The binder covers a mostly helical face of a bacterial HPr family phosphocarrier protein, where a methionine-rich patch lies beside a more polar edge.

Target sequence: MIRTNVLIINKLGLHARAASKLVTTASAFASQIRIGRESQMADAKSIMAVMMLAACKGTELNLEFEGDDQEDACKAVVDLINQRFDEDE

Starting binder, an 88-residue minibinder: PSREEAEKEFRDIADEYIDELLAKAEKAKSEEIDDLVDELMFSLAKEFKRLKDAFIEEGMPAEEVLSRINSAKKKYDKRILELLKKNQ

The predicted pose of the binder on its target:
Amino acid sequence: MIRTNVLIINKLGLHARAASKLVTTASAFASQIRIGRESQMADAKSIMAVMMLAACKGTELNLEFEGDDQEDACKAVVDLINQRFDEDE
Amino acid sequence: PSREEAEKEFRDIADEYIDELLAKAEKAKSEEIDDLVDELMFSLAKEFKRLKDAFIEEGMPAEEVLSRINSAKKKYDKRILELLKKNQ
Repeated sequence: MIRTNVLIINKLGLHARAASKLVTTASAFASQIRIGRESQMADAKSIMAVMMLAACKGTELNLEFEGDDQEDACKAVVDLINQRFDEDE
Repeated sequence: PSREEAEKEFRDIADEYIDELLAKAEKAKSEEIDDLVDELMFSLAKEFKRLKDAFIEEGMPAEEVLSRINSAKKKYDKRILELLKKNQ
């Protein structure tokens, strides 16, 4: 299992478009992927769960990856978030 | 309230909000879809929080309430994601 933290740095946070990209990226991997805070971890492959986190810019989130491809999954998800979900701001 | 009754209340509220979203999305311009989904998810999250807090106050364990919330969310995952991907 890989556990790490990320900071939401895009202006709009985990809004519809960013959340869709996260879910699409996470769904490419067999690993179980969870995102959230300790009391509210969400399945990163569930668009409803991800959007309802309501994470805005400046929110620090916990990530958990468990599976055979967990390292590849972690790199992909963390890179997406750190690149602001490919948004200009 | 029983676990089944809690899940039903979360599911009923989700059904109401998501059915309205899907009806609005059918008539909306593609550039409006992301905002419609954001607005409805924000409103639904507020309702889920209100119900969660009420069930916990009535004595249901927080872990059980969260489990029922998660079950209610899964029904619409595929349809919502497909809606968002159509506009990309």

The target's patch comprises Ile47, Met48, Met51 and Met52, with Ser46 alongside, and its edge runs from His15 to Thr24. The binder meets both mainly through its second and third helices. Each design makes substitutions in the parent sequence, the best binder so far, and is compared with it. All structures and binding effects here are computed predictions, not experimental measurements.

## Design 1

Does D38N+K73R+D77S+L81H hurt predicted binding? Yes, it suffers badly.

The binder's Asn38 loses the hydrogen bond that Asp38 makes to the target's Ala16 backbone, and Arg73 only grazes target Met48 and Met52. Ser77 keeps bonds to target Ser46 and Met48 but loses Ile47. His81 adds bonds to target Ser20 and Thr24, apparently too little compensation, especially as binder Leu44 and Phe48 also leave Met52.

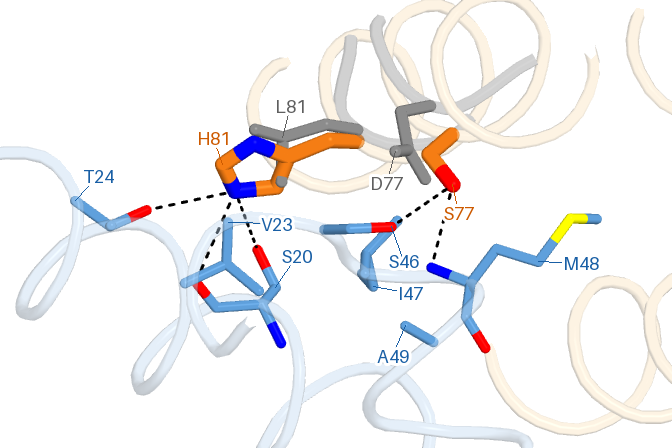
L81H and D77S near target Ser20, Thr24 and Ser46 to Ala49, with old side chains gray, new ones orange and target residues blue. Dashes in these pictures mark polar contacts in a single prediction; the text goes by what most predictions agree on, which may be fewer bonds.

## Design 2

What is the predicted binding consequence of V37W+D38Q+L44F+D77M? Decline, and a steep one.

No reliable complex emerges. Tryptophan may be too bulky where binder Val37 fits against target Ala16 and Met51, and methionine cannot reproduce Asp77's hydrogen bonds to target Ser46 and the neighbouring backbone.

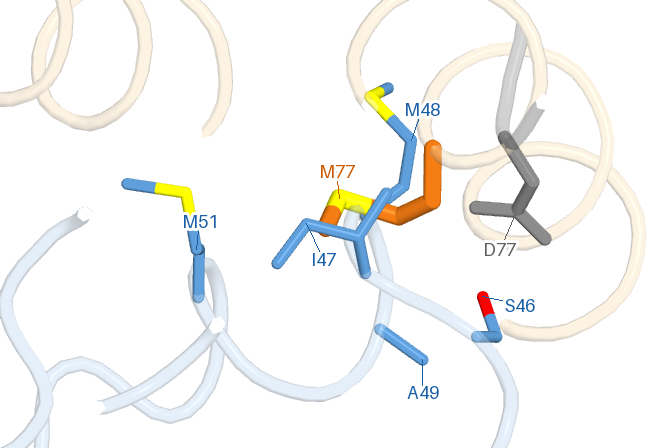
D77M overlaid on the parent pose, near target Ser46, Ile47 and Met48.

## Design 3

Is M41G predicted to be a help, a hindrance or neither? A major hindrance.

The binder's Met41, in the second helix, lies against target Met48 and Met51, whereas glycine only brushes Met51 and Met52. Removing the side chain probably leaves a gap in the hydrophobic interface, and glycine may also loosen the helix.

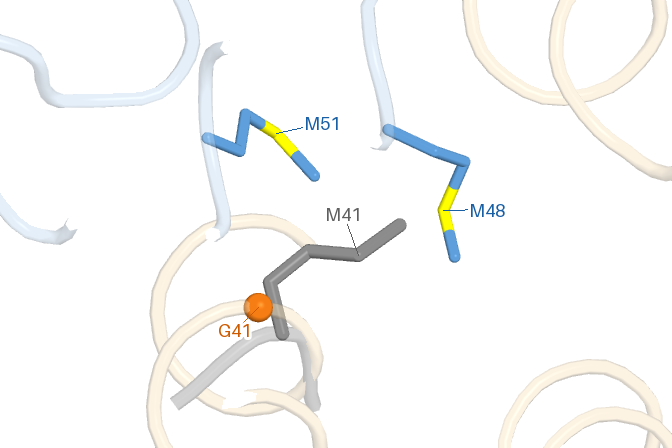
M41G beside target Met48 and Met51.

## Design 4

How does the model categorise L40E: affinity-enhancing, affinity-reducing or affinity-neutral? Affinity-enhancing.

Neither leucine nor glutamate at this second-helix position touches the target consistently, so contacts do not explain the gain. L40E joins the parent sequence.

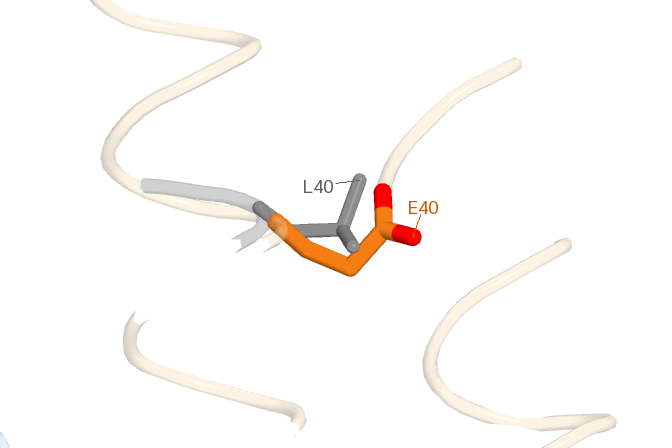
L40E, with no target residue close enough to draw.

## Design 5

Is binding expected to suffer with M41N+F48W+L81V+L84H? Yes, severely.

The model cannot place this binder with confidence. In the parent, binder Met41 and Phe48 cover the target's methionines, while Leu81 and Leu84 together cover target Ala16, Ser20, Val23 and Ile47. Polar asparagine and histidine plausibly suit these largely nonpolar contacts poorly.

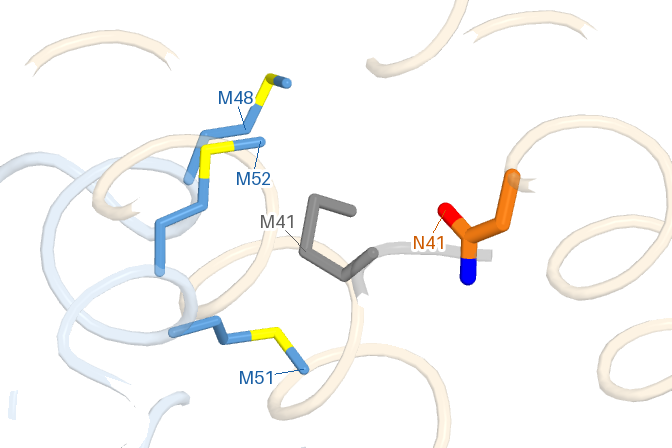
M41N overlaid on the parent pose, near target Met48, Met51 and Met52.

## Design 6

Which word describes the computed effect of D38K+M41K+L44G+A45R on binding? Deterioration, on a large scale.

The binding position becomes uncertain. Binder Met41, Leu44 and Ala45 all face the target's methionine patch, which offers lysine and arginine no opposite charge, while glycine has no side chain to cover it.

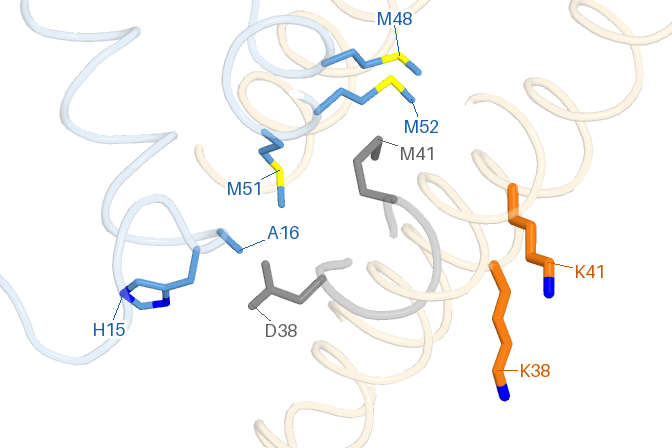
D38K and M41K overlaid on the parent pose, near target His15, Ala16 and the methionine patch.

## Design 7

What is the model's verdict on D38E+M41I+L44D+A45L: help, hindrance or neither? A serious hindrance.

There is no dependable pose to inspect. Aspartate puts a charge where binder Leu44 meets target Met52, which is likely costly. Branched Ile41 and larger Leu45 could also fit the patch poorly, but their effects cannot be separated.

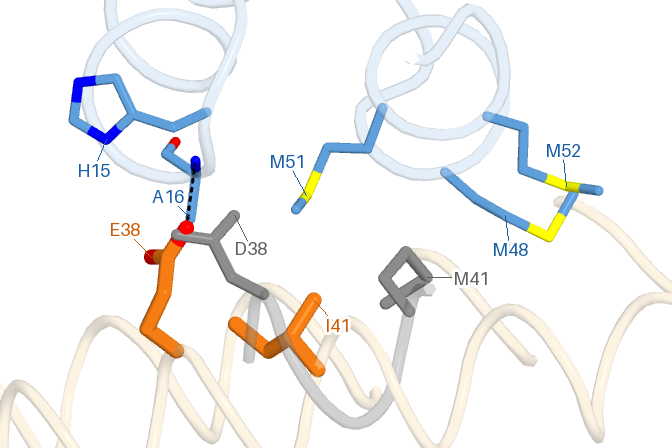
D38E and M41I near target His15, Ala16, Met48, Met51 and Met52.

## Design 8

Should M41G, now alongside Glu40, raise, lower or preserve affinity? It is predicted to lower it sharply.

This time no trustworthy complex forms in the model. Two isolated tests now suggest that binder Met41 is an anchor against target Met48 and Met51.

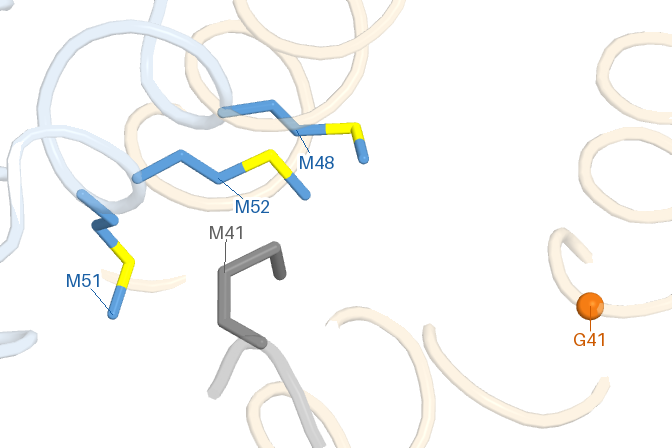
M41G overlaid on the parent pose, near target Met48, Met51 and Met52.

## Design 9

Would M41L+L81V+L84Q+K85V harm modelled binding? Yes, greatly.

The binder finds no convincing placement. Leucine keeps position 41 hydrophobic but changes its shape. On the third helix, Val81 has less reach toward target Ser20 and Val23, and Gln84 brings a polar group where leucine meets target Ala16 and Ile47. Any of these might contribute.

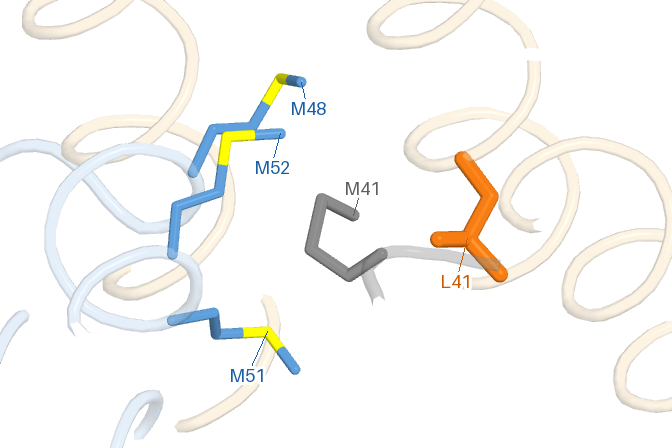
M41L overlaid on the parent pose, near target Met48, Met51 and Met52.

## Design 10

What does D38M+L44M+K73V+Q88P do to predicted binding? Improvement.

Binder Met38 still rests on target His15 and Ala16, though without aspartate's hydrogen bond. Val73 keeps contact with target Met48 and Met52 while removing a charge beside them, which may suit the patch. Binder Met44 and Pro88 make only glancing contacts. Elsewhere, binder Asp34 gains a bond to target His15, and Ile69 meets target Met52 as Ala45 leaves it. No substitution can be credited alone, and all four enter the parent sequence.

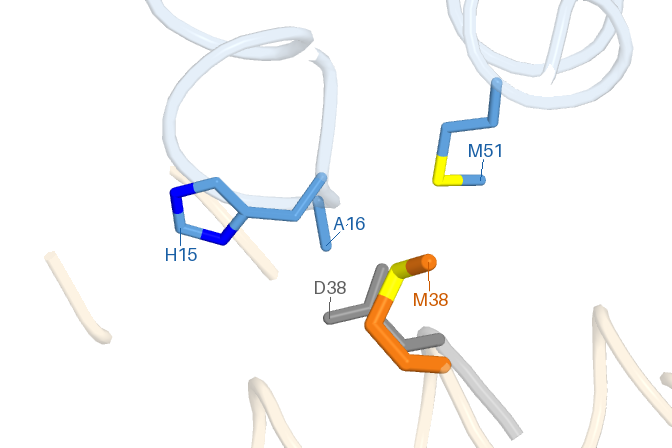
D38M beside target His15, Ala16 and Met51.

## Design 11

Does the prediction make S30H a help, a hindrance or neither? A considerable hindrance.

The binder's Ser30, at the start of the second helix, has no stable target contact, yet histidine leaves the pose unresolved. The contacts offer no explanation.

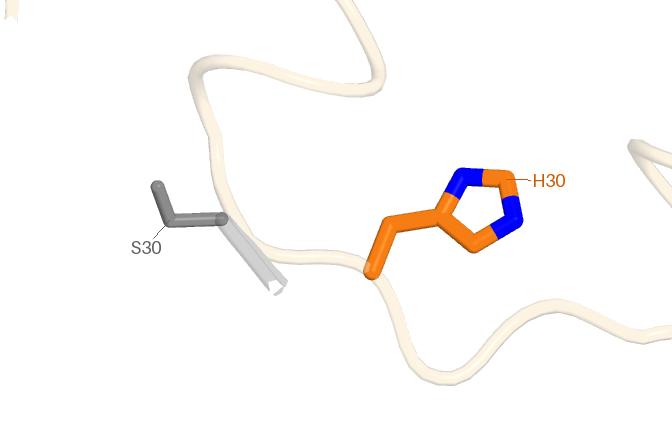
S30H overlaid on the parent pose, with no target residue close enough to draw.

## Design 12

Is V37D+F48L+L66I+K85M predicted to enhance affinity, reduce it or leave it alone? To reduce it heavily.

No credible binding arrangement appears. Aspartate places a charge where binder Val37 meets nonpolar target Ala16 and Met51, a likely liability. Leucine also offers less surface than binder Phe48 does against target Met52.

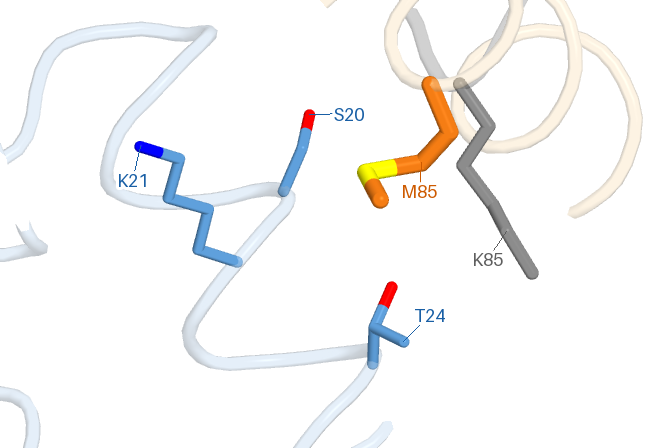
K85M near target Ser20, Lys21 and Thr24.

## Design 13

Does R11S+S30H+Y76W+I80A weaken predicted binding? No, it helps.

Binder Trp76 spans target Met48 and Met51, where tyrosine reaches only Met48. Ala80 gives up most of isoleucine's contact with target Ile47 and Met48, perhaps making room for the larger ring. Binder His30 lies against target Arg17 and bonds to it through its own backbone, while position 11 stays out of contact. Binder Asp34 loses its salt bridge to Arg17 but gains a bond to the target's Ala16 backbone.

Since S30H alone fares badly, its effect seems to depend on context. All four substitutions pass into the parent sequence.

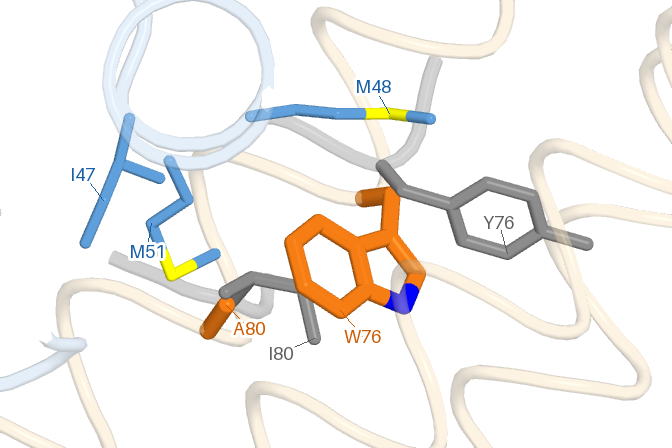
Y76W and I80A beside target Ile47, Met48 and Met51.

## Design 14

What verdict sums up modelled binding for L81Q+K85P+N87D+P88E? Decline, by a wide margin.

The complex cannot be modelled reliably. Glutamine replaces binder Leu81's nonpolar contact with target Ser20 and Val23, and proline may distort the third helix where Lys85 meets target Thr24. Two new acidic residues near the target's Arg17 do not rescue the design.

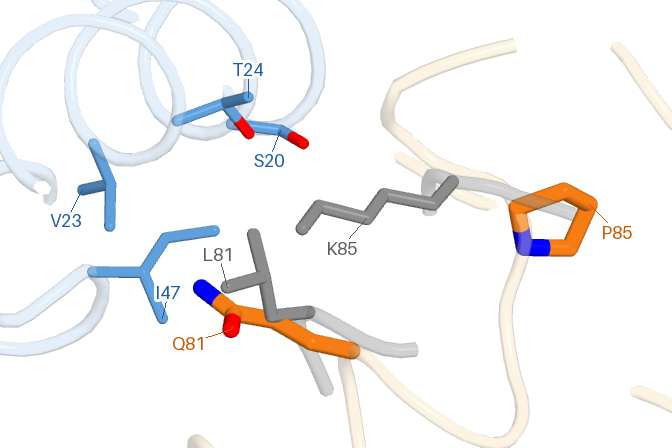
L81Q and K85P overlaid on the parent pose, near target Ser20, Val23, Thr24 and Ile47.

## Design 15

Help, hindrance or neither: what is predicted for D34Y+M38S+M41Y+L84F? A substantial hindrance.

The pose is left in doubt. Tyrosine is unlikely to reproduce binder Asp34's bonds to target His15 and the backbone of Ala16 and Arg17. Ser38 offers less packing surface, and rings at binder positions 41 and 84 may crowd the interface.

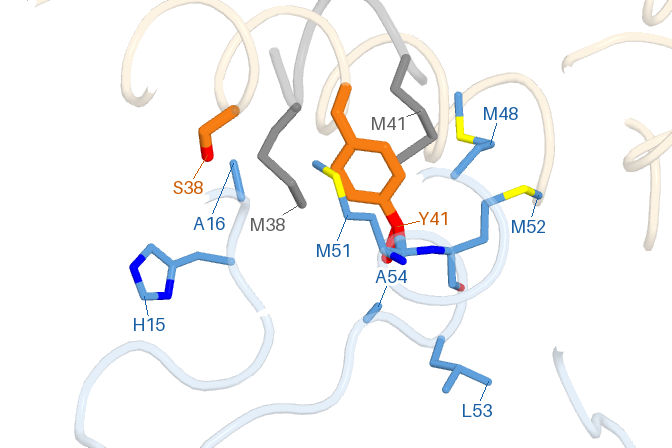
M41Y and M38S near target His15, Ala16, Met48, Met51 and Met52.

## Design 16

Which category does the model give H30Q+M41W+F42L+F48L: enhancing, reducing or neutral for affinity? Strongly reducing.

No firm placement results. Binder Met41 touches all three methionines of the target's patch, a fit that rigid tryptophan may not match. Leucines also shrink the side chains where binder Phe42 and Phe48 meet target Met52 and Met48, respectively.

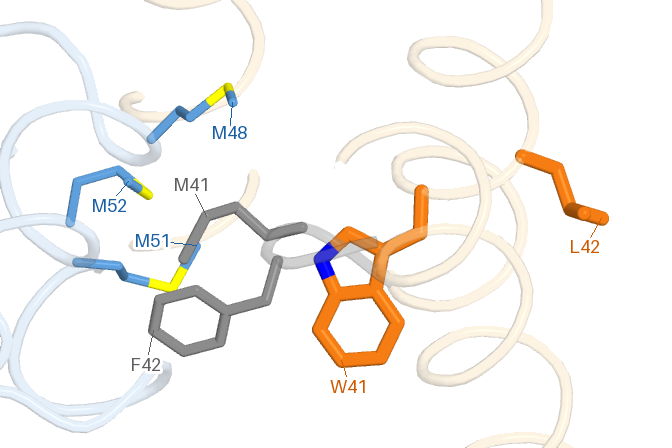
M41W and F42L overlaid on the parent pose, near target Met48, Met51 and Met52.

## Design 17

Is R3E+H30S+V73K+W76F expected to damage binding? Yes, very much.

Binder Phe76 loses tryptophan's hold on target Met48 and Met51, and Lys73 returns a charge beside Met48. Ser30 keeps its backbone bond to target Arg17 but no longer packs against it, while position 3 makes no lasting contact. Thinner coverage of the patch is a plausible cause, though no substitution is isolated.

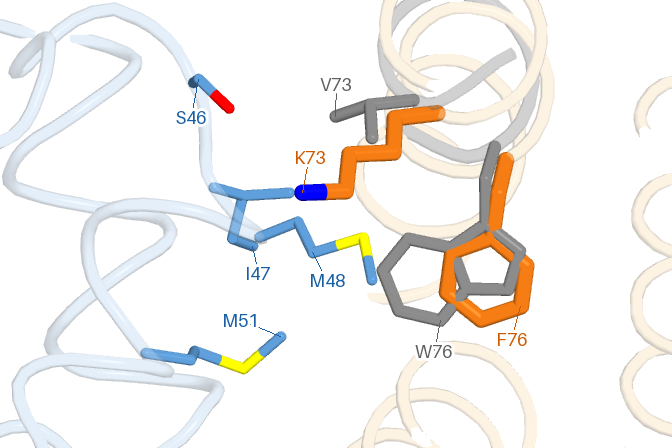
W76F and V73K near target Ser46, Ile47, Met48 and Met51.

## Design 18

Which verdict captures the predicted binding effect of H30E+D34H+M38F+A45I? Loss, and a large one.

The model settles on no clear pose. Histidine removes binder Asp34's carboxylate from its hydrogen-bond network, and Glu30 does not compensate despite the target's nearby Arg17. Phe38 may be too bulky against target His15 and Ala16, as may Ile45 against target Met52.

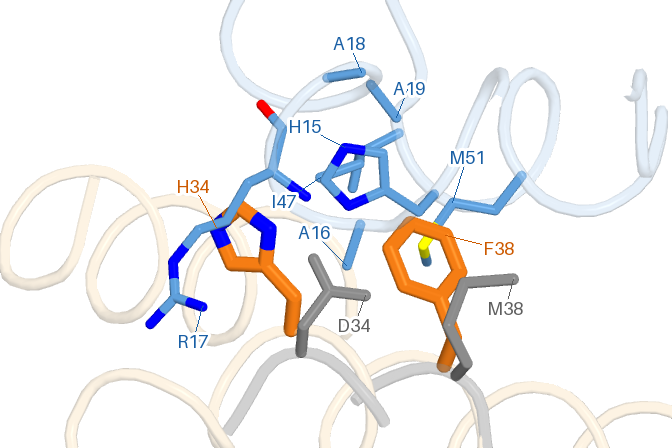
M38F and D34H overlaid on the parent pose, near target His15 to Ala19, Ile47 and Met51.

## What the target wants

Design 13 is the best overall, with predicted binding far better than the start and a confidently modelled interface. It carries R11S+S30H+D38M+L40E+L44M+K73V+Y76W+I80A+Q88P.

Final sequence: PSREEAEKEFSDIADEYIDELLAKAEKAKHEEIDDLVMEEMFSMAKEFKRLKDAFIEEGMPAEEVLSRINSAVKKWDKRALELLKKNP

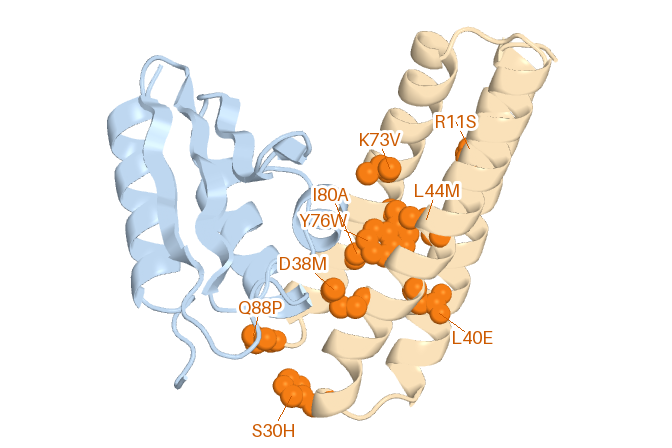
The final complex, with the target pale blue, the binder pale orange and side chains that differ from the start as orange spheres.

The predictions favor broad nonpolar coverage of the target's Met48, Met51 and Met52. Binder Met41 has the clearest support, surrounded by Val37, Met38, Phe42, Met44, small Ala45, Phe48 and Val73, with large Trp76 beside small Ala80. Binder Leu81 and Leu84 extend that coverage to target Ala16, Ser20 and Val23.

At the margins, they favor hydrogen-bonding aspartates: binder Asp34 against target His15 and the adjacent backbone, and Asp77 against target Ser46 and the Met48 backbone. Binder His30 suits target Arg17 only in some contexts, and Glu40 helps without a direct contact.

They disfavor glycine at binder position 41 and, less certainly because these substitutions come in groups, new charges facing the methionines, bulky rings at 37, 38 or 41, polar residues at 81 or 84, and loss of either aspartate.